The target is the energy transducer TonB from an unclassified Rhodoferax.

Target sequence: MSAKGTTLPSSQADYLSNPPPPYPPLSLRLNEQGKVVVRVLIGKDGLALDGNIAQSSGFDRLDRAALKAVMAWRYVPGTVDGQARDMWFDVPVHFKPPR

Starting nanobody, numbered sequentially along the chain: EVQLQASGGGFVQPGGSLRLSCAASGATSNIFLVGWFRQAPGKEREFVSAIRWGGETRHYYADSVKGRFTISRDNSKNTVYLQMNSLRAEDTATYYCAWYLDTDSLSFKRYWGQGTQVTVSS

Backbone model:
């Protein structure tokens, strides 16, 4: 058995129950929208240890809301050859006003 | 407003020890996470250690420092420590602390301390 397997972290498993960030009310009123990518360090226990805005929406309010949600989420940790590892993971968050 | 002061860096021989401190002033009752990071010249900043709160307290260490470094907090003070033992040349870096505070229901605020230099050399 010589092959090395890497699995990325995941925020998507149903049992995690990760709520999307609430849309900030002032952002809705001001029609601020867009995509935030949060680059997050996921620990071996599936909890976030660090987070940075890798791609800004252009609006600090949206960026900070995305950061809070992503940092509070629970994750399936990444693995290398079946062993959990601290691993960076990029998490996209979209803020799109309801119709 | 939270202000951070990091201290305790210095020059030390291999095998030596240093204790870094990161003191916070201001409203710290909503502390979510405190982390130590380091950056050597020509390298990207890397994770070193963290304490995470939110019910139970959890302690984290990068593999490169596990067993040599210990993170702790004095509950009677707004200070987090990084005890660094058995120091090696590759531990030479500027060390930074970061505090993450839950400021309201909608956002986090991340605060950085000024870096403190650790130099391990014979």
């Amino acid at each position: 058995m010589s092959a090395k397997g890497t699995t990325l972290p995941s925020s998507q498993a149903d049992y995690l129950s990760n709520p999307p960030p609430p849309y900030p009310p002032l952002s809705l009123r001001l029609n601020e929208q867009g995509k935030v990518v949060v680059r997050v360090l996921i620990g071996k226990d599936g909890l976030a240890l660090d987070g940075n805005i890798a791609q800004s929406s252009g609006f600090d309010r949206l960026d900070r809301a995305a950061l809070k949600a992503v940092m509070a989420w629970r994750y399936v940790p990444g693995t290398v050859d079946g062993q959990a590892r601290d691993m960076w993971f990029d998490v996209p968050v979209h803020f799109k006003p309801p119709r | 407003e939270v202000q951070l002061q990091a201290s305790g860096g210095g020059f030390v021989q291999p095998g030596g020890s240093l204790r870094l401190s990161c003191a916070a002033s201001g409203a710290t009752s909503n502390i979510f996470l405190v982390g130590w990071f380091r950056q050597a010249p020509g390298k990207e900043r890397e994770f070193v250690s963290a304490i995470r709160w939110g019910g139970e307290t959890r302690h984290y260490y990068a593999d490169s420092v596990k067993g040599r470094f210990t993170i702790s907090r004095d509950n009677s003070k707004n200070t987090v420590y990084l005890q660094m033992n058995s120091l090696r040349a590759e531990d030479t870096a500027t060390y930074y602390c970061a505090w993450y505070l839950d400021t309201d229901s909608l956002s986090f605020k991340r605060y950085w301390g000024q870096g403190t230099q650790v130099t391990v050399s014979s």

All structures and binding effects described here are predictions drawn from modelled interfaces, and none has been measured.

Trial 1 makes the mutation Y100G in CDR3 of the binder, where the tyrosine hydrogen-bonds to target D50 and packs against target M71. The resulting complex is predicted to be far looser than with the starting design, which remains the best design so far. The variant has no reliable pose. Glycine removes both the ring and the hydroxyl, and it may also make the loop more flexible.

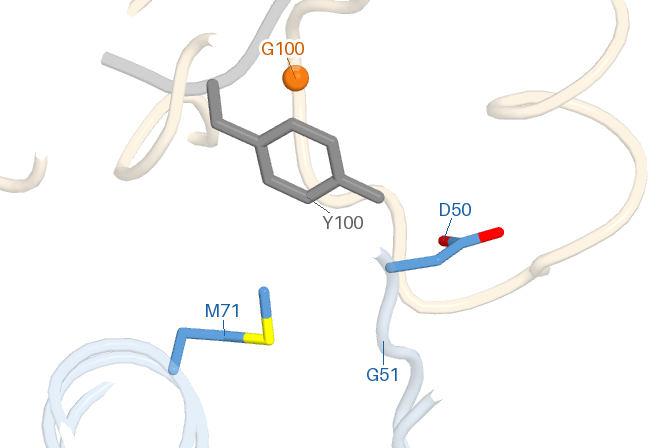
Y100G beside target D50, G51 and M71, with the old side chain in gray, the new one in orange and target residues in blue. The close-ups each come from a single predicted structure, whose polar contacts are dashed; the text follows the consensus of the predictions, so the two can differ.

Trial 2 tests R52G in CDR2. The arginine rests against target L47 and hydrogen-bonds to the backbone of target A48 and M71. In the model, R52G pushes binding sharply downward, and it is dropped. No dependable placement emerges. Arginine can donate hydrogen bonds to several backbone carbonyls at once, a link that glycine presumably leaves unmade.

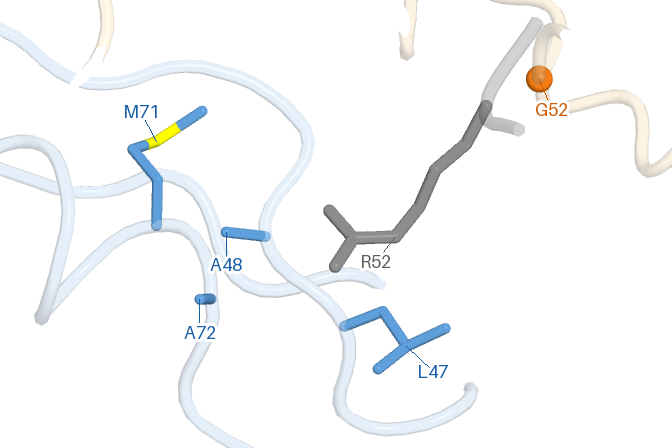
R52G, overlaid on the earlier pose, with target L47, A48, M71 and A72.

Trial 3 introduces F32S in CDR1, replacing a ring that lies against target M71. The variant's predicted affinity sinks below that of the best design so far, and F32 stays. The binding geometry is uncertain, but a small polar serine is probably a poor partner for the nonpolar methionine.

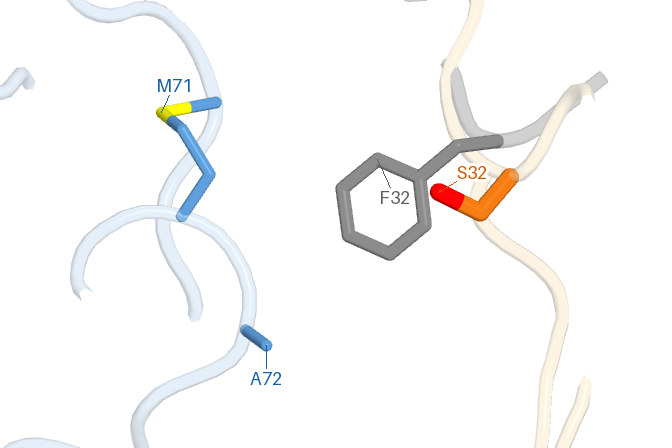
F32S near target M71 and A72.

Trial 4 tries R52W at the binder arginine that touches target L47 and bonds to the backbone of A48 and M71. R52W is a large predicted loss for binding and is discarded. The model cannot place the variant with confidence. Tryptophan supplies bulk, but its rigid ring and lone NH probably cannot reproduce the reach and hydrogen bonding of arginine.

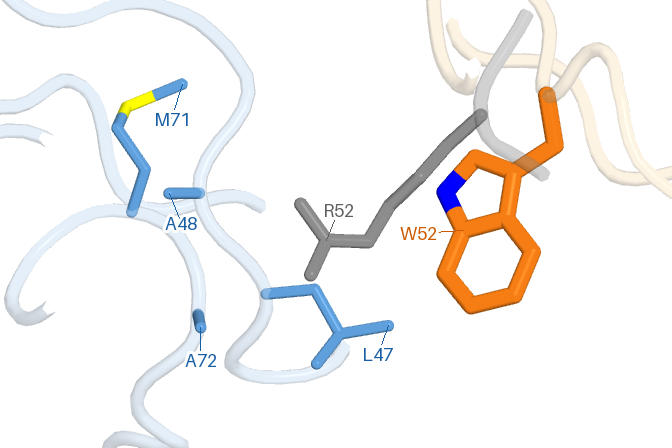
R52W, overlaid on the earlier pose, with target L47, A48, M71 and A72.

Trial 5 makes R110E in CDR3. The arginine forms a salt bridge with target D50 and hydrogen-bonds to target N52 and the backbone of G51. This complex is expected to be much looser than with the best design so far, so the mutation is not kept. No trustworthy pose is found. The reversed charge would face D50, likely turning attraction into repulsion.

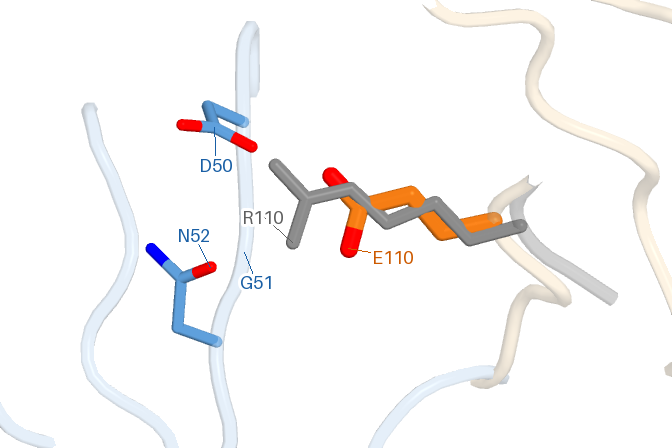
R110E, overlaid on the earlier pose, with target D50, G51 and N52.

Trial 6 tests Y100A, replacing the binder tyrosine that spans target D50 and M71. The mutation drives computed binding steeply downward and is set aside. The pose is again unresolved. Alanine is less flexible than glycine yet also fares badly, which suggests that the missing side chain is the main problem.

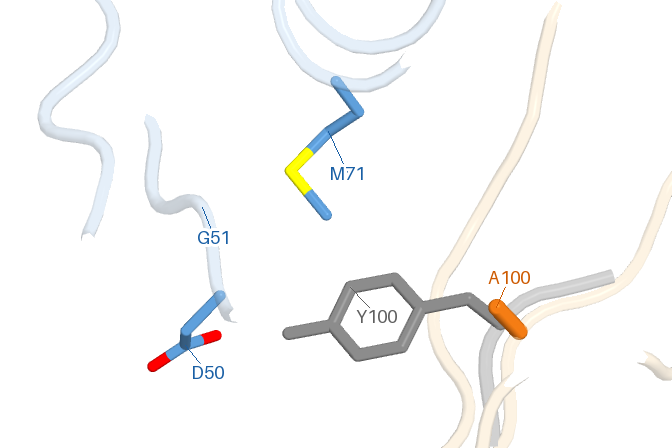
Y100A, overlaid on the earlier pose, with target D50, G51 and M71.

Trial 7 introduces F108Y in CDR3, where the phenylalanine packs against K68 and M71 on a target helix. Predicted affinity falls below that of the best design so far, and F108 is retained. Without a reliable pose the cause is uncertain, though the added hydroxyl may lack room or a bonding partner against the helix.

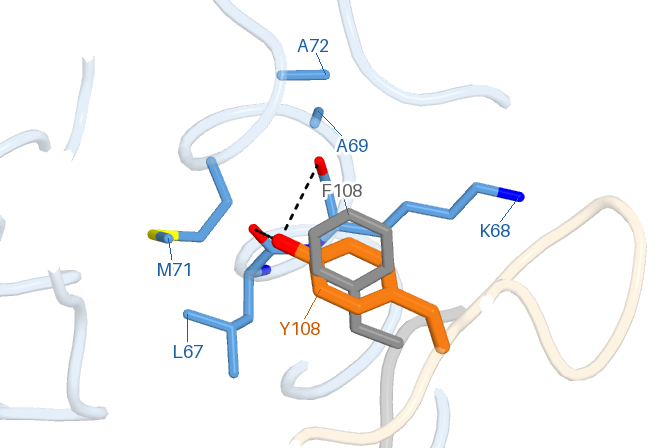
F108Y near target L67, K68, A69, M71 and A72.

Trial 8 makes L106F at a CDR3 leucine that touches P22 in a proline-rich stretch of the target. L106F is a predicted gain for binding, and the variant becomes the best design so far. The phenylalanine keeps the contact with P22 and extends to target P24 and P25. Aromatic faces stack well against proline rings, so this broader packing probably accounts for the gain.

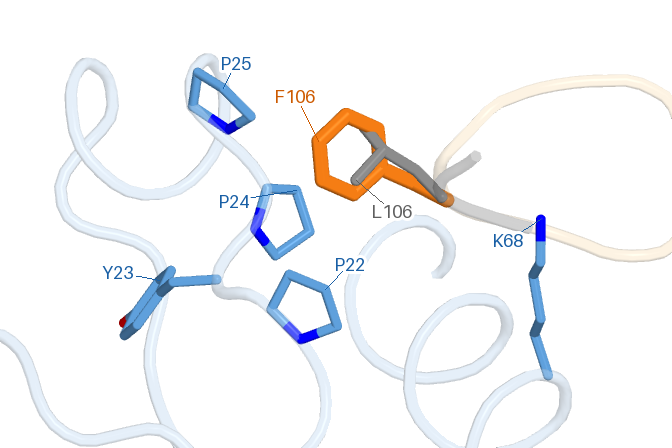
L106F with target P22, Y23, P24, P25 and K68.

Trial 9 tests D102F on the L106F design, removing a CDR3 aspartate that forms a salt bridge with target K68. The complex is predicted to be far looser than with the best design so far, and D102 stays. The variant has no well-defined pose. A bulky, uncharged ring cannot replace the ion pair and may also crowd the loop.

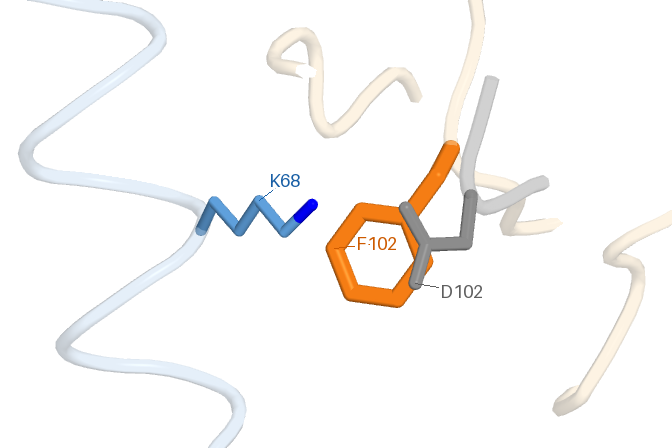
D102F, overlaid on the earlier pose, with target K68.

Trial 10 tries F108N at the binder ring that lies on target K68 and M71. The mutation moves predicted binding essentially nowhere and is not adopted. N108 still packs against K68 and makes a backbone-to-backbone hydrogen bond with target R64, but it gives up M71. Elsewhere, binder Y100 gains packing on target D50, while hydrogen bonds from the binder's D104 backbone to target K68 and from binder R110 to target N52 disappear. These changes may roughly cancel, and a ring does not appear essential here.

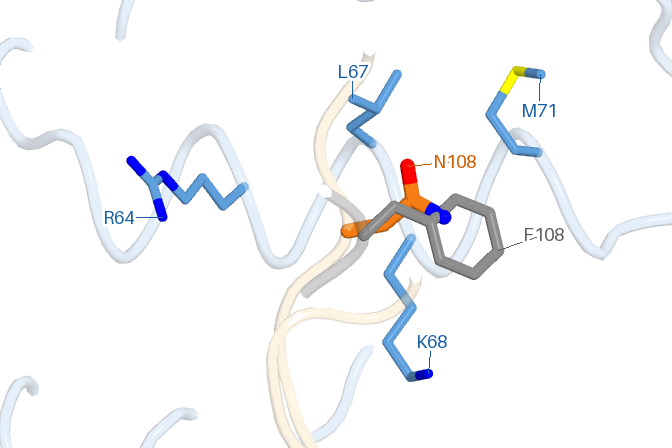
F108N with target R64, L67, K68 and M71.

Trial 11 introduces R52S, shortening the binder side chain that contacts target L47 and the backbone of A48 and M71. Computed affinity drops far below that of the best design so far, and the arginine is kept. No convincing pose results. Serine can hydrogen-bond but is probably too short to span these partners, consistent with a need for both length and donor groups.

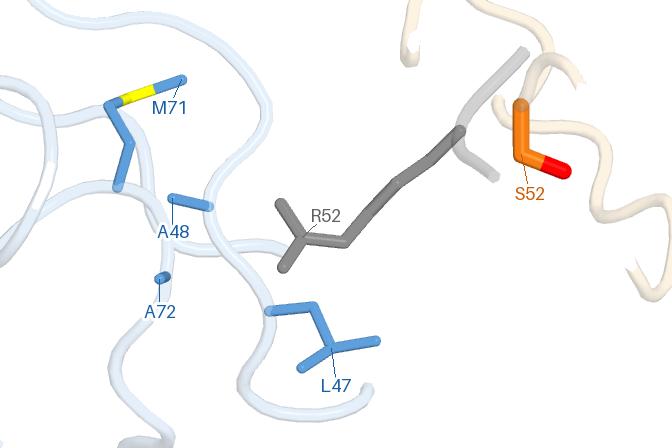
R52S, overlaid on the earlier pose, with target L47, A48, M71 and A72.

Trial 12 makes S105E in CDR3, at a serine that only grazes target K68 in the current design. S105E is a modelled gain for binding and joins L106F in the best design so far. The glutamate also has only marginal contact with K68, so the contacts do not explain the gain. Longer-range attraction to the lysine is one possibility.

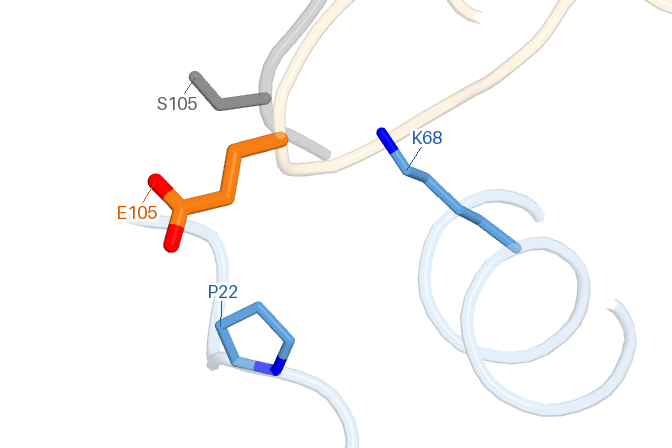
S105E near target P22 and K68.

Trial 13 tests R58T in CDR2, where the arginine forms a salt bridge with target D45 and lies against target L47. The complex is expected to be looser than with the best design so far, and the mutation is dropped. The threonine just brushes D45. Binder Y60 trades its hydrogen bond to D45 for one to the target K44 backbone and packs on target G43. Binder F32 gains contact with target A72, while binder R52 loses its bond to the target M71 backbone. These rearrangements apparently fail to make up for the lost salt bridge and packing.

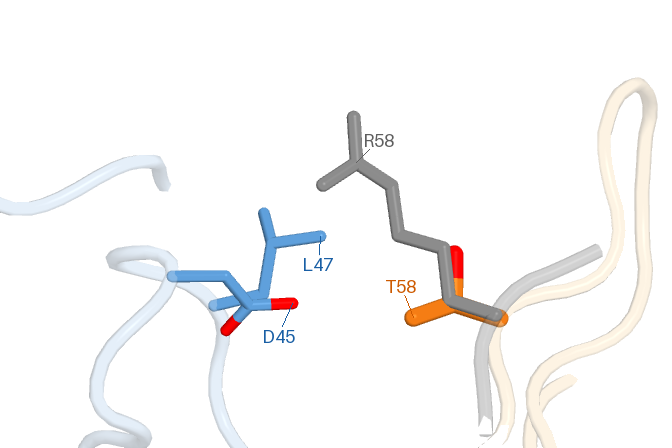
R58T with target D45 and L47.

Trial 14 introduces Y100V. The binder tyrosine now packs against both D50 and M71 of the target and hydrogen-bonds to D50. Y100V pushes predicted binding downward and is not carried forward. The valine packs on target L49 instead, and binder R110 loses its hydrogen bond to target N52. A short nonpolar side chain seems unable to connect the target's strand and helix as tyrosine does.

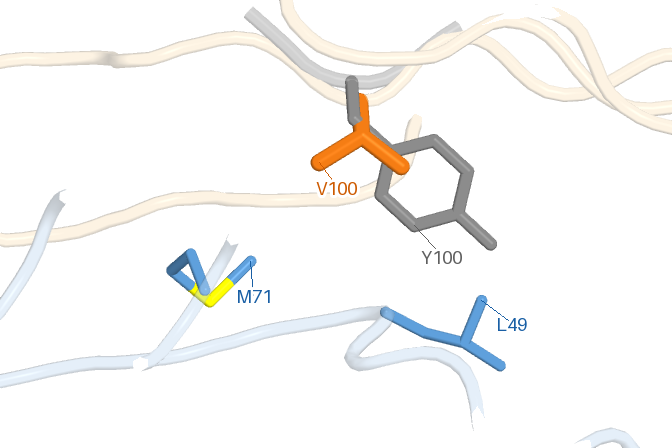
Y100V with target L49 and M71, the earlier binder overlaid on the new pose.

Trial 15 makes F32Y at the CDR1 ring, which at this stage touches target M71 only lightly. The variant's predicted affinity sinks far below that of the best design so far, so F32 remains. The tyrosine is similarly peripheral to M71, and elsewhere binder K66 comes close to the like-charged target K44. That repulsion may contribute, but the local contacts do not explain so large a loss.

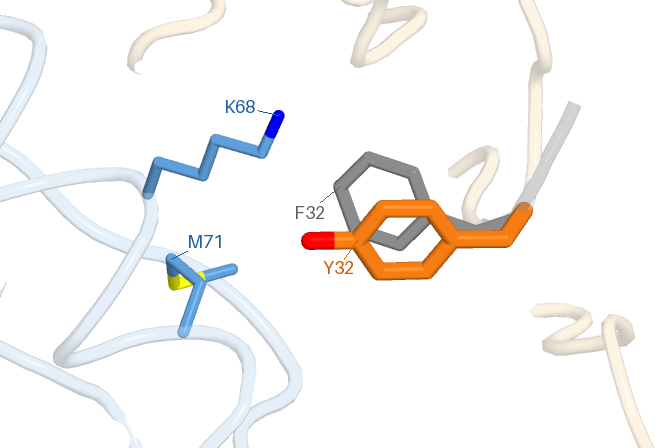
F32Y near target K68 and M71.

Trial 16 tries Y100I at the binder tyrosine that bonds to target D50 and lies against D50 and M71. Y100I is a large computed loss for binding and is discarded. The binder adopts a different pose, with the isoleucine against target L49. Together with the glycine, alanine and valine variants, this suggests that nonpolar bulk cannot replace tyrosine's long ring and hydroxyl.

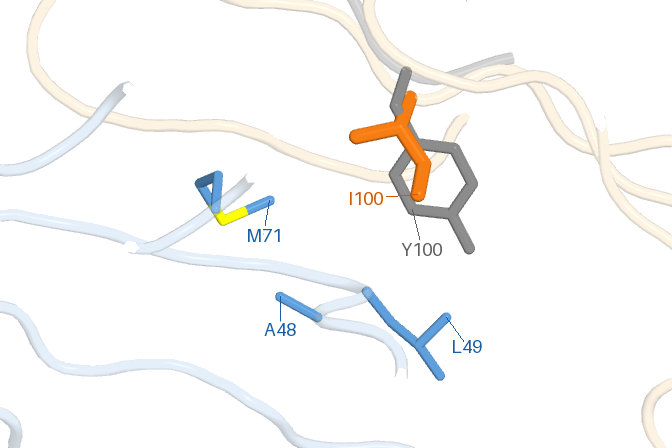
Y100I with target A48, L49 and M71, the earlier binder overlaid on the new pose.

Trial 17 repeats R110E, now on the design carrying S105E and L106F. The arginine still pairs with target D50 and hydrogen-bonds to N52 and the G51 backbone. The complex is again predicted to be far looser than with the best design so far, and the mutation is rejected. The pose is unreliable, and the gains elsewhere in CDR3 apparently cannot offset a negative charge facing D50.

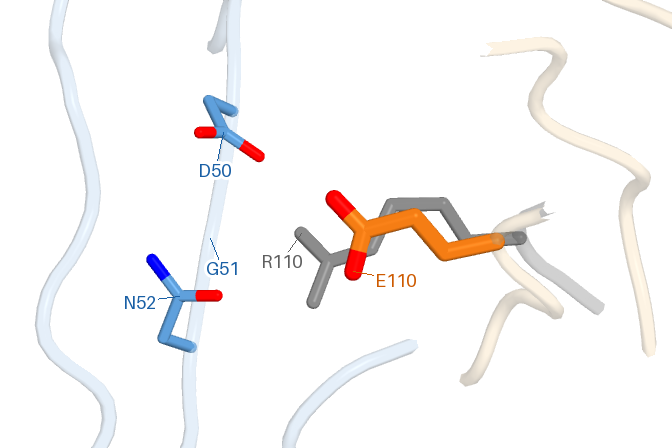
R110E in the updated design, overlaid on the earlier pose, with target D50, G51 and N52.

Trial 18 tests R110K at the same binder arginine, the partner of target D50, G51 and N52. The mutation pushes predicted binding upward and is kept. Lysine preserves the salt bridge and the hydrogen bonds. Binder F32 gains packing on target A72, while the binder's D104 backbone loses its bond to target K68. The retained positive charge likely explains why lysine is tolerated, although the contacts do not clearly show why it improves on arginine.

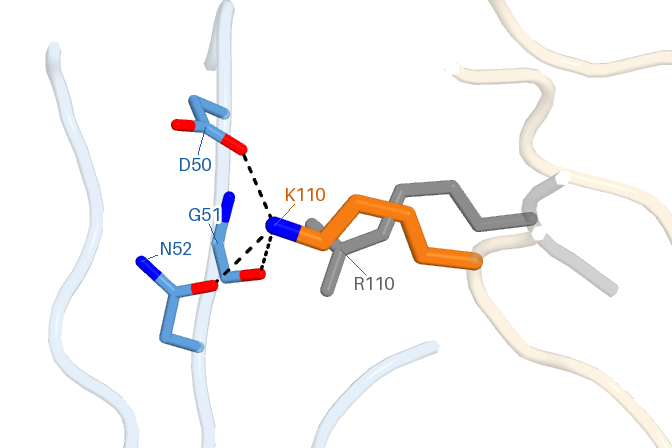
R110K with target D50, G51 and N52.

The best design overall carries S105E, L106F and R110K. It is predicted to bind far better than the starting nanobody, and its interface is modelled with confidence.

Final sequence: EVQLQASGGGFVQPGGSLRLSCAASGATSNIFLVGWFRQAPGKEREFVSAIRWGGETRHYYADSVKGRFTISRDNSKNTVYLQMNSLRAEDTATYYCAWYLDTDEFSFKKYWGQGTQVTVSS

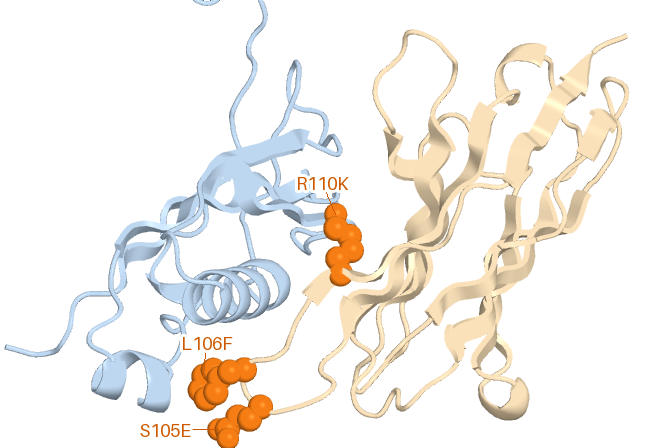
The final complex, with the target in pale blue, the binder in pale orange and the mutated side chains as orange spheres.

The predictions favor a binder that links the target's L47–N52 segment to the helix bearing K68 and M71. Binder position 100 prefers tyrosine, which bonds to target D50 and packs on M71, and position 52 prefers arginine, which reaches the target backbone at A48 and M71. Complementary charges surround these contacts: binder K110 pairs with target D50, R58 with target D45, and D102 with target K68. Framework residues F37, F47, Y60 and D63 also touch the target but are untested.

The models also favor phenylalanine at binder position 106, against the target's prolines, and at 32, beside target M71 and A72. Glutamate is preferred to serine at 105 for unclear reasons, and 108 accepts phenylalanine or asparagine. They disfavor small or aliphatic residues at 100, glycine, serine or tryptophan at 52, a negative charge at 110, the tested uncharged replacements at 58 and 102, serine at 32, and tyrosine at either 32 or 108.